Researcher: The site on this Flavobacteriales plasmid stabilisation system protein is largely helical, with hydrophobic side chains set among charged and polar ones. An antibody Fv has to cover the former without stripping water from the latter and leaving them unpartnered.

The target is: MEVRWTEEAAKKLEDNLDFWIEKNKSNEYSLKIIQQVELVEKAISENPYFLANYIKSLNLYKRNFFNGKFSLLYEVIEEQGLIYIKLFRSNREKPID

The starting Fv is: VH: QVQLQESGPGLVKPSETLSLTCTVSGFSGFWYLLHWVRQAPGKGLEWLGVIFLSGKAYYNTPFTSRLTISVDTSKNQFSLKLSSVTAADTAVYYCARVDANSDTHWGQGTLVTVSS VL: EIVLTQSPDFQSVTPKEKVTITCRASQSVENYLHWYQQKPDQSPKLLIKHASTLVSGIPSRFSGSGSGTDFTLTINSLEAEDAATYYCQQTGLNPETFGQGTKLEIK

Modeller: All structures and binding effects here are computed rather than measured. Numbering is sequential along each chain, and each step is compared with the incumbent, the best design so far.

Researcher: Heavy-chain F30 rests against target W5. Suppose F30K is introduced: what happens to binding?

Modeller: It is predicted to improve, and this becomes the incumbent. K30 still lies against W5, while heavy-chain K56 gains a salt bridge to target E22 and light-chain E96 a hydrogen bond to target N27. Lysine may preserve the packing while suiting an acidic surface.

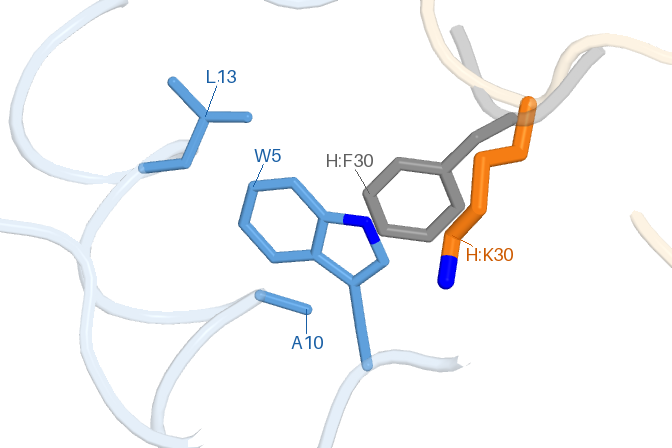
Heavy-chain F30K near target W5, A10 and L13, with the old side chain gray, the new one orange and target residues blue. These views use one predicted model apiece and draw its polar contacts as dashes; the text counts only contacts that most of the models share.

Researcher: Heavy-chain Y58 lies against target I21 and E22. What is the predicted effect of Y58D?

Modeller: None, so the incumbent stays. D58 has no stable contact, and heavy-chain K56 loses its bridge to target E22. The contacts don't explain why these losses cost so little.

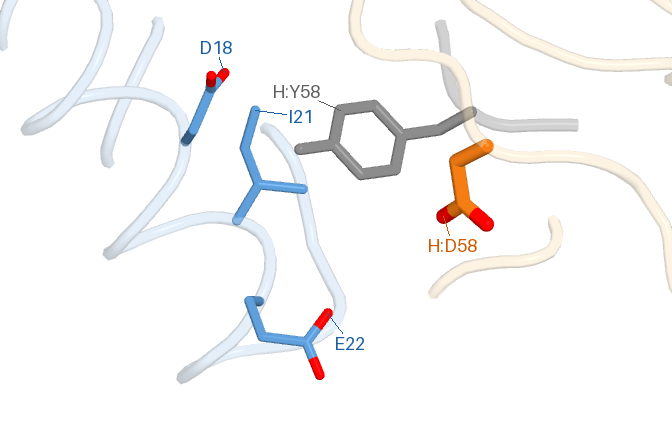
Heavy-chain Y58D with target D18, I21 and E22.

Researcher: Light-chain T91 hydrogen-bonds to target E28, and light-chain L93 leans on target K25. T91M/L93A: good idea or bad?

Modeller: Bad; predicted binding drops sharply. Both new side chains only graze the target, and light-chain N94 stops packing against K25. Losing a hydroxyl partner for the acid or nonpolar cover for the lysine could each be responsible.

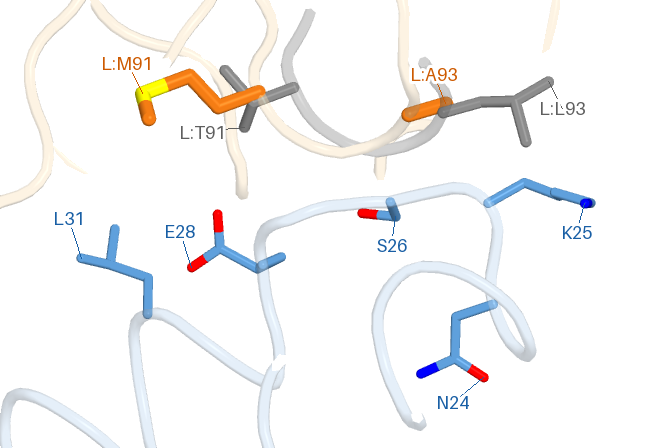
Light-chain T91M/L93A with target K25, S26, E28 and L31.

Researcher: Heavy-chain W31 contacts target W5, A10, L13 and I34, and heavy-chain Y58 meets target I21 and E22. Does W31N/Y58K compromise recognition?

Modeller: Yes, modelled recognition suffers. N31 has no lasting contact. K58 keeps I21 and forms a salt bridge with E22, while heavy-chain K56 switches to target D18. Lost aromatic packing may outweigh those pairings, though this step cannot separate the changes.

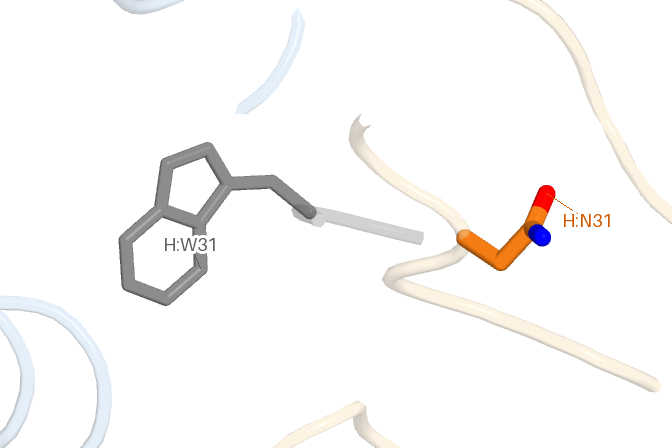
Heavy-chain W31N, with the old binder laid onto the new pose and no target residue near enough to draw.

Researcher: Heavy-chain L33 touches target L31. Light-chain N94 hydrogen-bonds to target N27 and meets target K25 through both packing and a backbone hydrogen bond. What if heavy-chain L33T and light-chain N94S are introduced?

Modeller: Binding is expected to weaken greatly. T33 makes no steady contact, S94 keeps only the backbone bond, and light-chain E96 also loses target N27. The shorter side chains probably fall short of their partners, but either could dominate the loss.

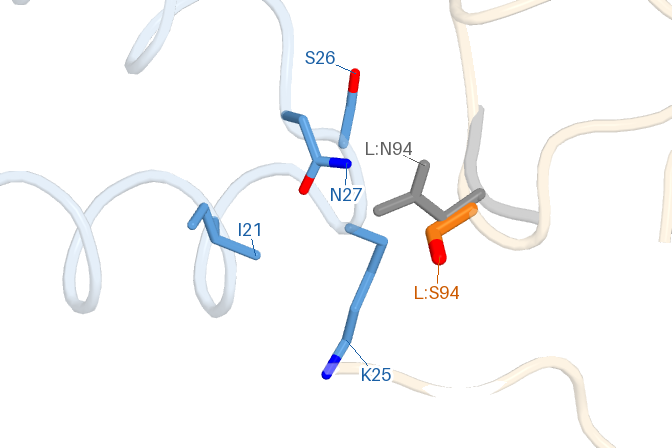
Light-chain N94S with target I21, K25, S26 and N27.

Researcher: Heavy-chain Y58 sits against target I21 and E22, and the light-chain G92 backbone hydrogen-bonds to target S26. A verdict on the prediction on heavy-chain Y58W with light-chain G92S?

Modeller: Improvement, and both changes enter the incumbent. W58 covers target D18 and I21 and hydrogen-bonds to E22, which loses its bridge to heavy-chain K56. S92 keeps the backbone bond. An indole offers both a broad face and an NH donor, plausibly suiting this mixed patch, though serine may also contribute.

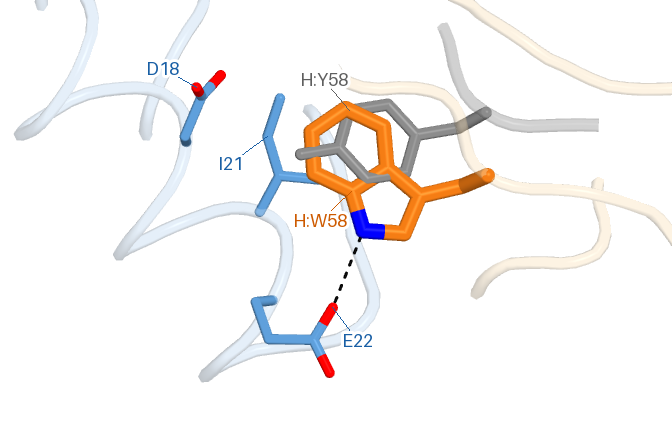
Heavy-chain Y58W with target D18, I21 and E22.

Researcher: In this incumbent, heavy-chain K30 lies against target W5 and forms a salt bridge with target E41. Is K30R a good idea or a bad one?

Modeller: Neither, really. Predicted binding holds steady, and lysine stays. R30 only brushes target W5 and A10, so positive charge may matter more than that particular bridge.

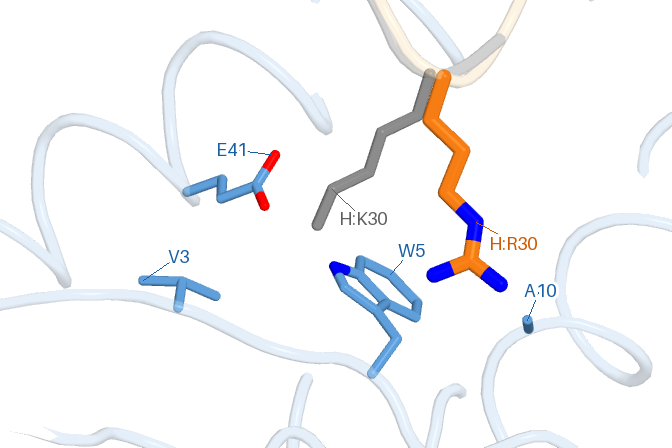
Heavy-chain K30R with target V3, W5, A10 and E41.

Researcher: Heavy-chain V50 just reaches target N27. Does V50T compromise recognition?

Modeller: No, predicted recognition is unaffected, and valine stays. The similarly sized T50 is equally marginal. Heavy-chain W31 gains a hydrogen bond to target E14 and heavy-chain A100 meets target E38, apparently without net benefit.

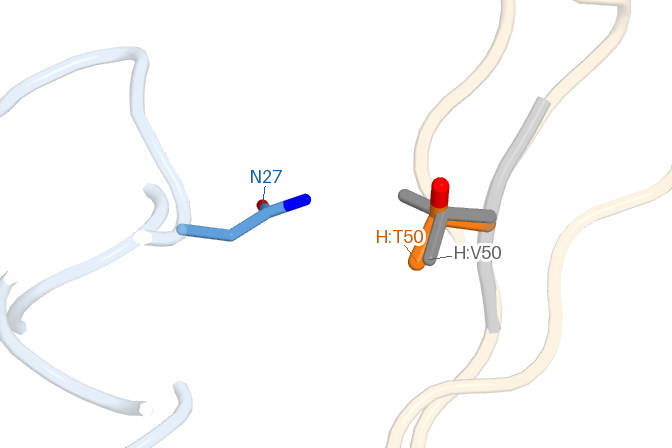
Heavy-chain V50T beside target N27.

Researcher: Heavy-chain W58 covers target D18 and I21 and hydrogen-bonds to target E22. Suppose W58F is introduced: what follows?

Modeller: Binding is predicted to weaken. F58 retains only I21, probably because its ring is smaller and has no donor. This supports a contribution from tryptophan itself.

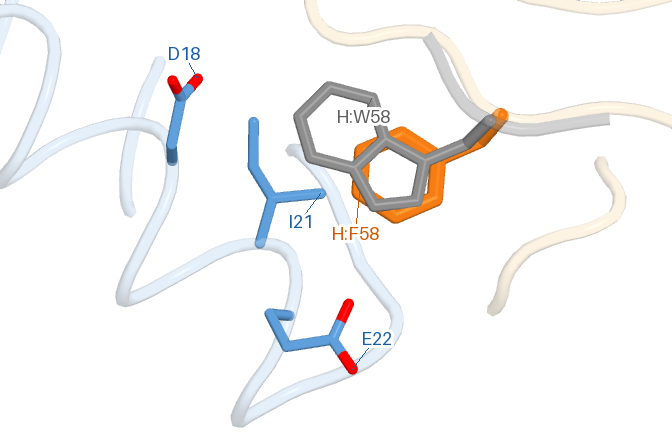
Heavy-chain W58F with target D18, I21 and E22.

Researcher: Heavy-chain N101 hydrogen-bonds to target Q35. What is the expected consequence of N101L?

Modeller: None, and the incumbent stands. L101 merely skims Q35. The lost bond may be worth little more than the bonds both amides can make with water.

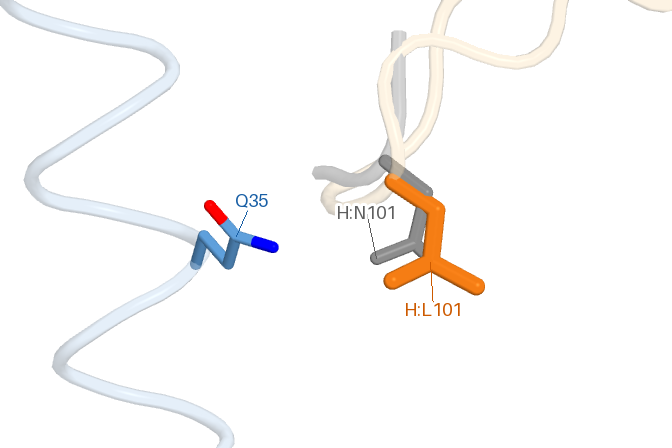
Heavy-chain N101L beside target Q35.

Researcher: Light-chain H50 grazes target E28. H50R: good or bad for binding?

Modeller: Neither; computed binding is about the same, so histidine stays. R50 finds no steady partner. A nearby acid does not guarantee a salt bridge, and this position seems peripheral.

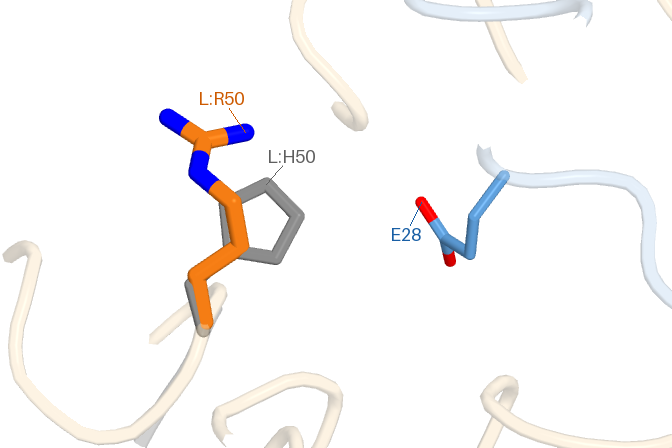
Light-chain H50R beside target E28.

Researcher: Heavy-chain W31 now spans target W5, A10, L13, E14 and I34. Does W31N alone compromise recognition?

Modeller: Yes, severely, in the prediction. N31 keeps just a glancing contact with I34, and packing shifts around heavy-chain L33, F52 and W58. With the change isolated, the likely explanation is that a small polar amide cannot replace an indole across this mostly hydrophobic patch.

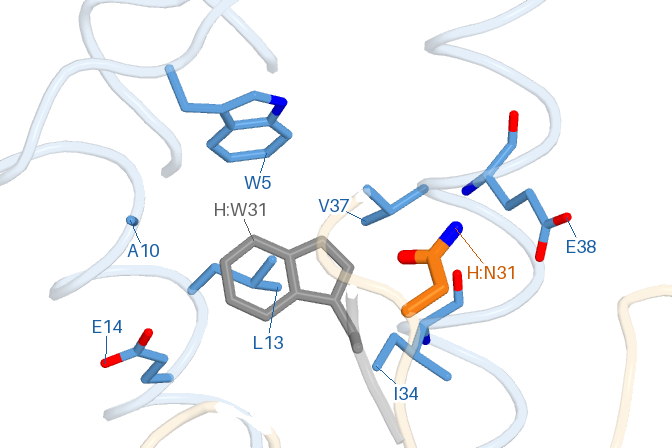
Heavy-chain W31N with target W5, A10, L13, E14 and I34.

Researcher: Heavy-chain W31 covers that same patch, while light-chain Y32 rests on target E28 and hydrogen-bonds to target K32. What happens with heavy-chain W31G plus light-chain Y32R?

Modeller: Binding is predicted to be far weaker. G31 scarcely reaches target L17 and I34. R32 keeps the E28 contact but puts a positive charge near target K32. Uncovering the patch probably hurts, and repulsion may add to it, though arginine's share is unknown.

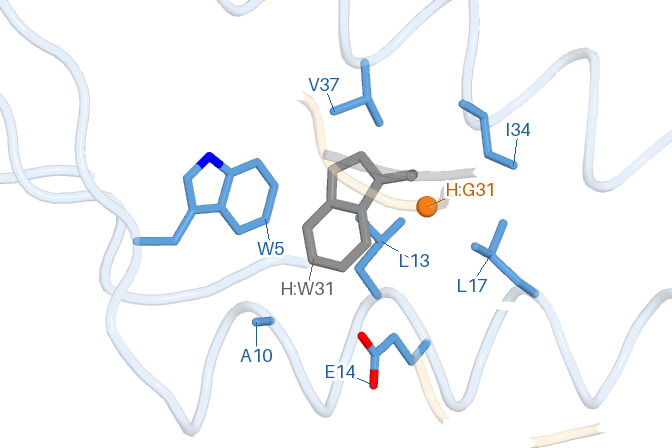
Heavy-chain W31G with target W5, L13, L17 and I34.

Researcher: Heavy-chain L33 sits against target N27 and L31, and heavy-chain S54 hydrogen-bonds to target D18. Your prediction for L33H/S54H?

Modeller: Decline. H33 keeps only L31, while H54 keeps the D18 bond and adds target E14. Among other shifts, heavy-chain F52 trades target E14 and L17 for I21, and heavy-chain A100 loses target I34. The rings may disturb neighbouring packing, but neither can be blamed alone.

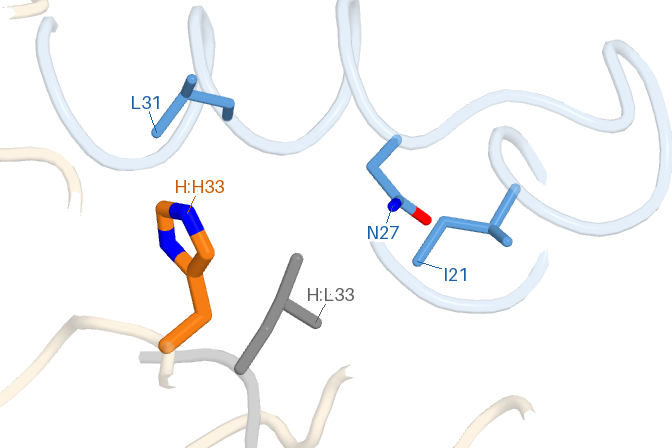
Heavy-chain L33H with target I21, N27 and L31.

Researcher: Heavy-chain H35 lightly touches target N27. Is H35E a good idea or a bad one?

Modeller: Neither; modelled binding holds steady, and the incumbent remains. E35 touches N27 just as lightly, perhaps too lightly for its charge to matter.

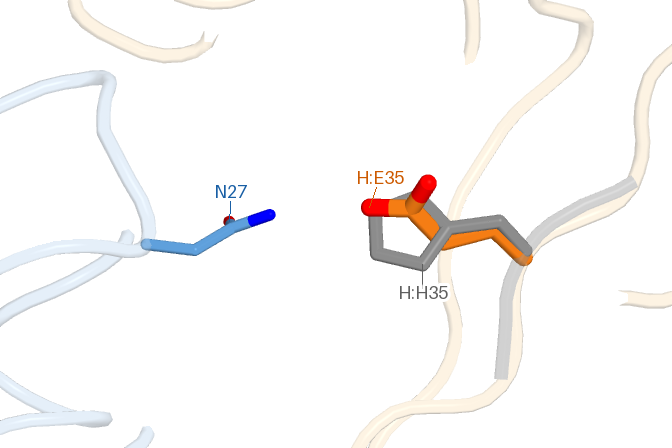
Heavy-chain H35E beside target N27.

Researcher: Starting from that same faint contact with target N27, does heavy-chain H35Y compromise recognition?

Modeller: No, recognition is predicted to be unaffected, and histidine again stays. Y35 does hydrogen-bond to N27, but the cost of displacing water may cancel the gain.

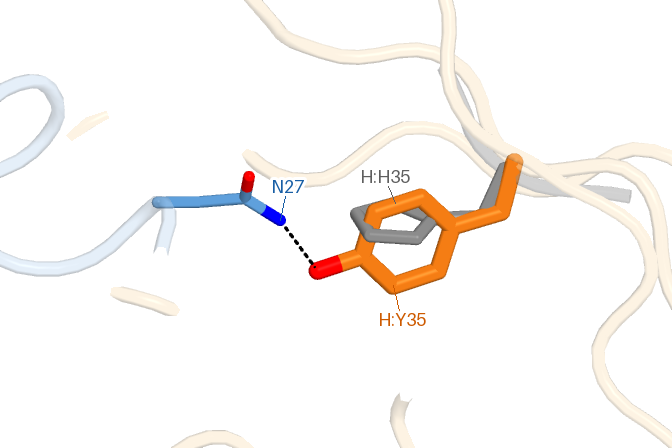
Heavy-chain H35Y beside target N27.

Researcher: Heavy-chain K30 engages target W5 and E41, and heavy-chain A100 nestles against target I34 and Q35. Suppose K30N/A100Y is introduced: how does binding respond?

Modeller: It is expected to weaken. N30 loses both partners and only brushes target E38, while Y100 keeps alanine's contacts and adds E38. Losing the positive charge is a plausible cause, but the tyrosine's bulk could also carry a cost.

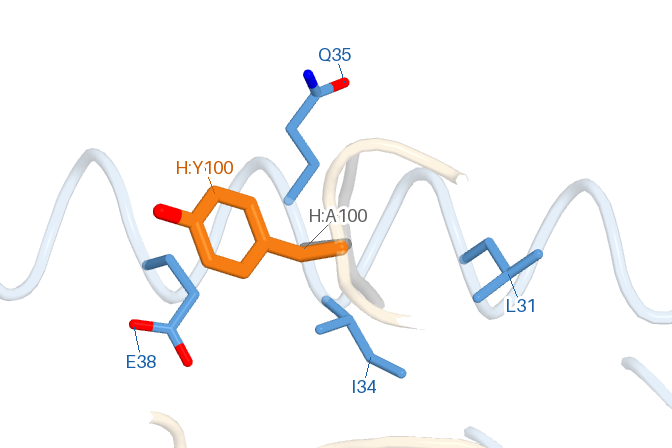
Heavy-chain A100Y with target L31, I34, Q35 and E38.

Researcher: Heavy-chain F52 presses against target E14 and L17. What is predicted for F52T?

Modeller: Improvement, making this the incumbent. T52 exchanges that packing for a hydrogen bond to target D18, and heavy-chain A100 gains contact with target E38. A small hydroxyl-bearing side chain may suit this acidic stretch better than a phenyl ring.

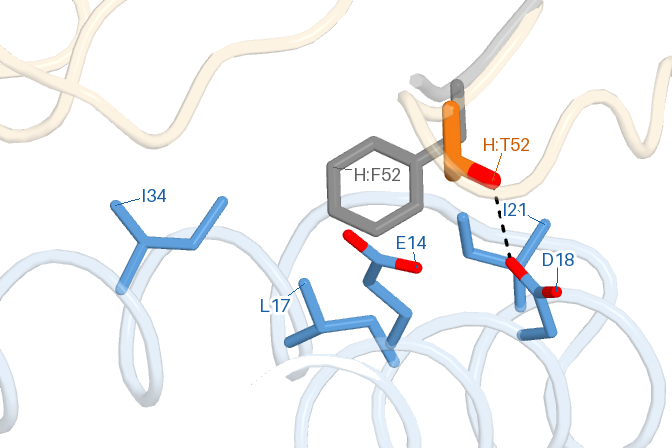
Heavy-chain F52T with target E14, L17, D18 and I21.

Researcher: Which design is best overall?

Modeller: The one carrying heavy-chain F30K/F52T/Y58W and light-chain G92S. Its predicted binding is far better than the start's, and its interface is modelled with confidence.

Its sequence is: VH: QVQLQESGPGLVKPSETLSLTCTVSGFSGKWYLLHWVRQAPGKGLEWLGVITLSGKAWYNTPFTSRLTISVDTSKNQFSLKLSSVTAADTAVYYCARVDANSDTHWGQGTLVTVSS VL: EIVLTQSPDFQSVTPKEKVTITCRASQSVENYLHWYQQKPDQSPKLLIKHASTLVSGIPSRFSGSGSGTDFTLTINSLEAEDAATYYCQQTSLNPETFGQGTKLEIK

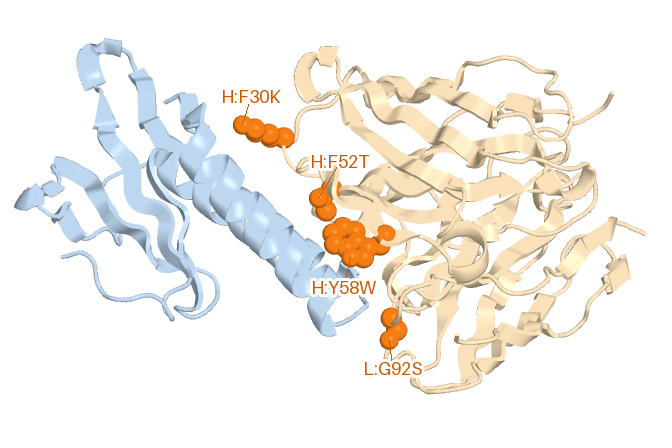
The whole final complex, with the target pale blue, the binder pale orange and side chains that differ from the start as orange spheres.

Researcher: What does this target want from a binder?

Modeller: Most clearly, the predictions favor tryptophan at heavy-chain 31, covering target W5, A10, L13, E14 and I34. They favor another at heavy-chain 58, where it can both pack against target I21 and donate a hydrogen bond to target E22. Small hydroxyl side chains at heavy-chain 52 and 54 partner target D18, and a long, positively charged residue appears to suit heavy-chain 30.

They also favor keeping heavy-chain L33 against target L31, along with the light-chain contacts around the target's loop: T91 and Y32 with target E28, L93 with target K25, and N94 with target N27. That evidence is less specific, since it comes from paired changes.

The predictions argue against shrinking heavy-chain W31, swapping heavy-chain W58 for phenylalanine or stripping those light-chain contacts, and possibly against placing positive charge beside target K32. The changes tried at heavy-chain 35, 50 and 101 and light-chain 50 make little predicted difference, even when they add a hydrogen bond.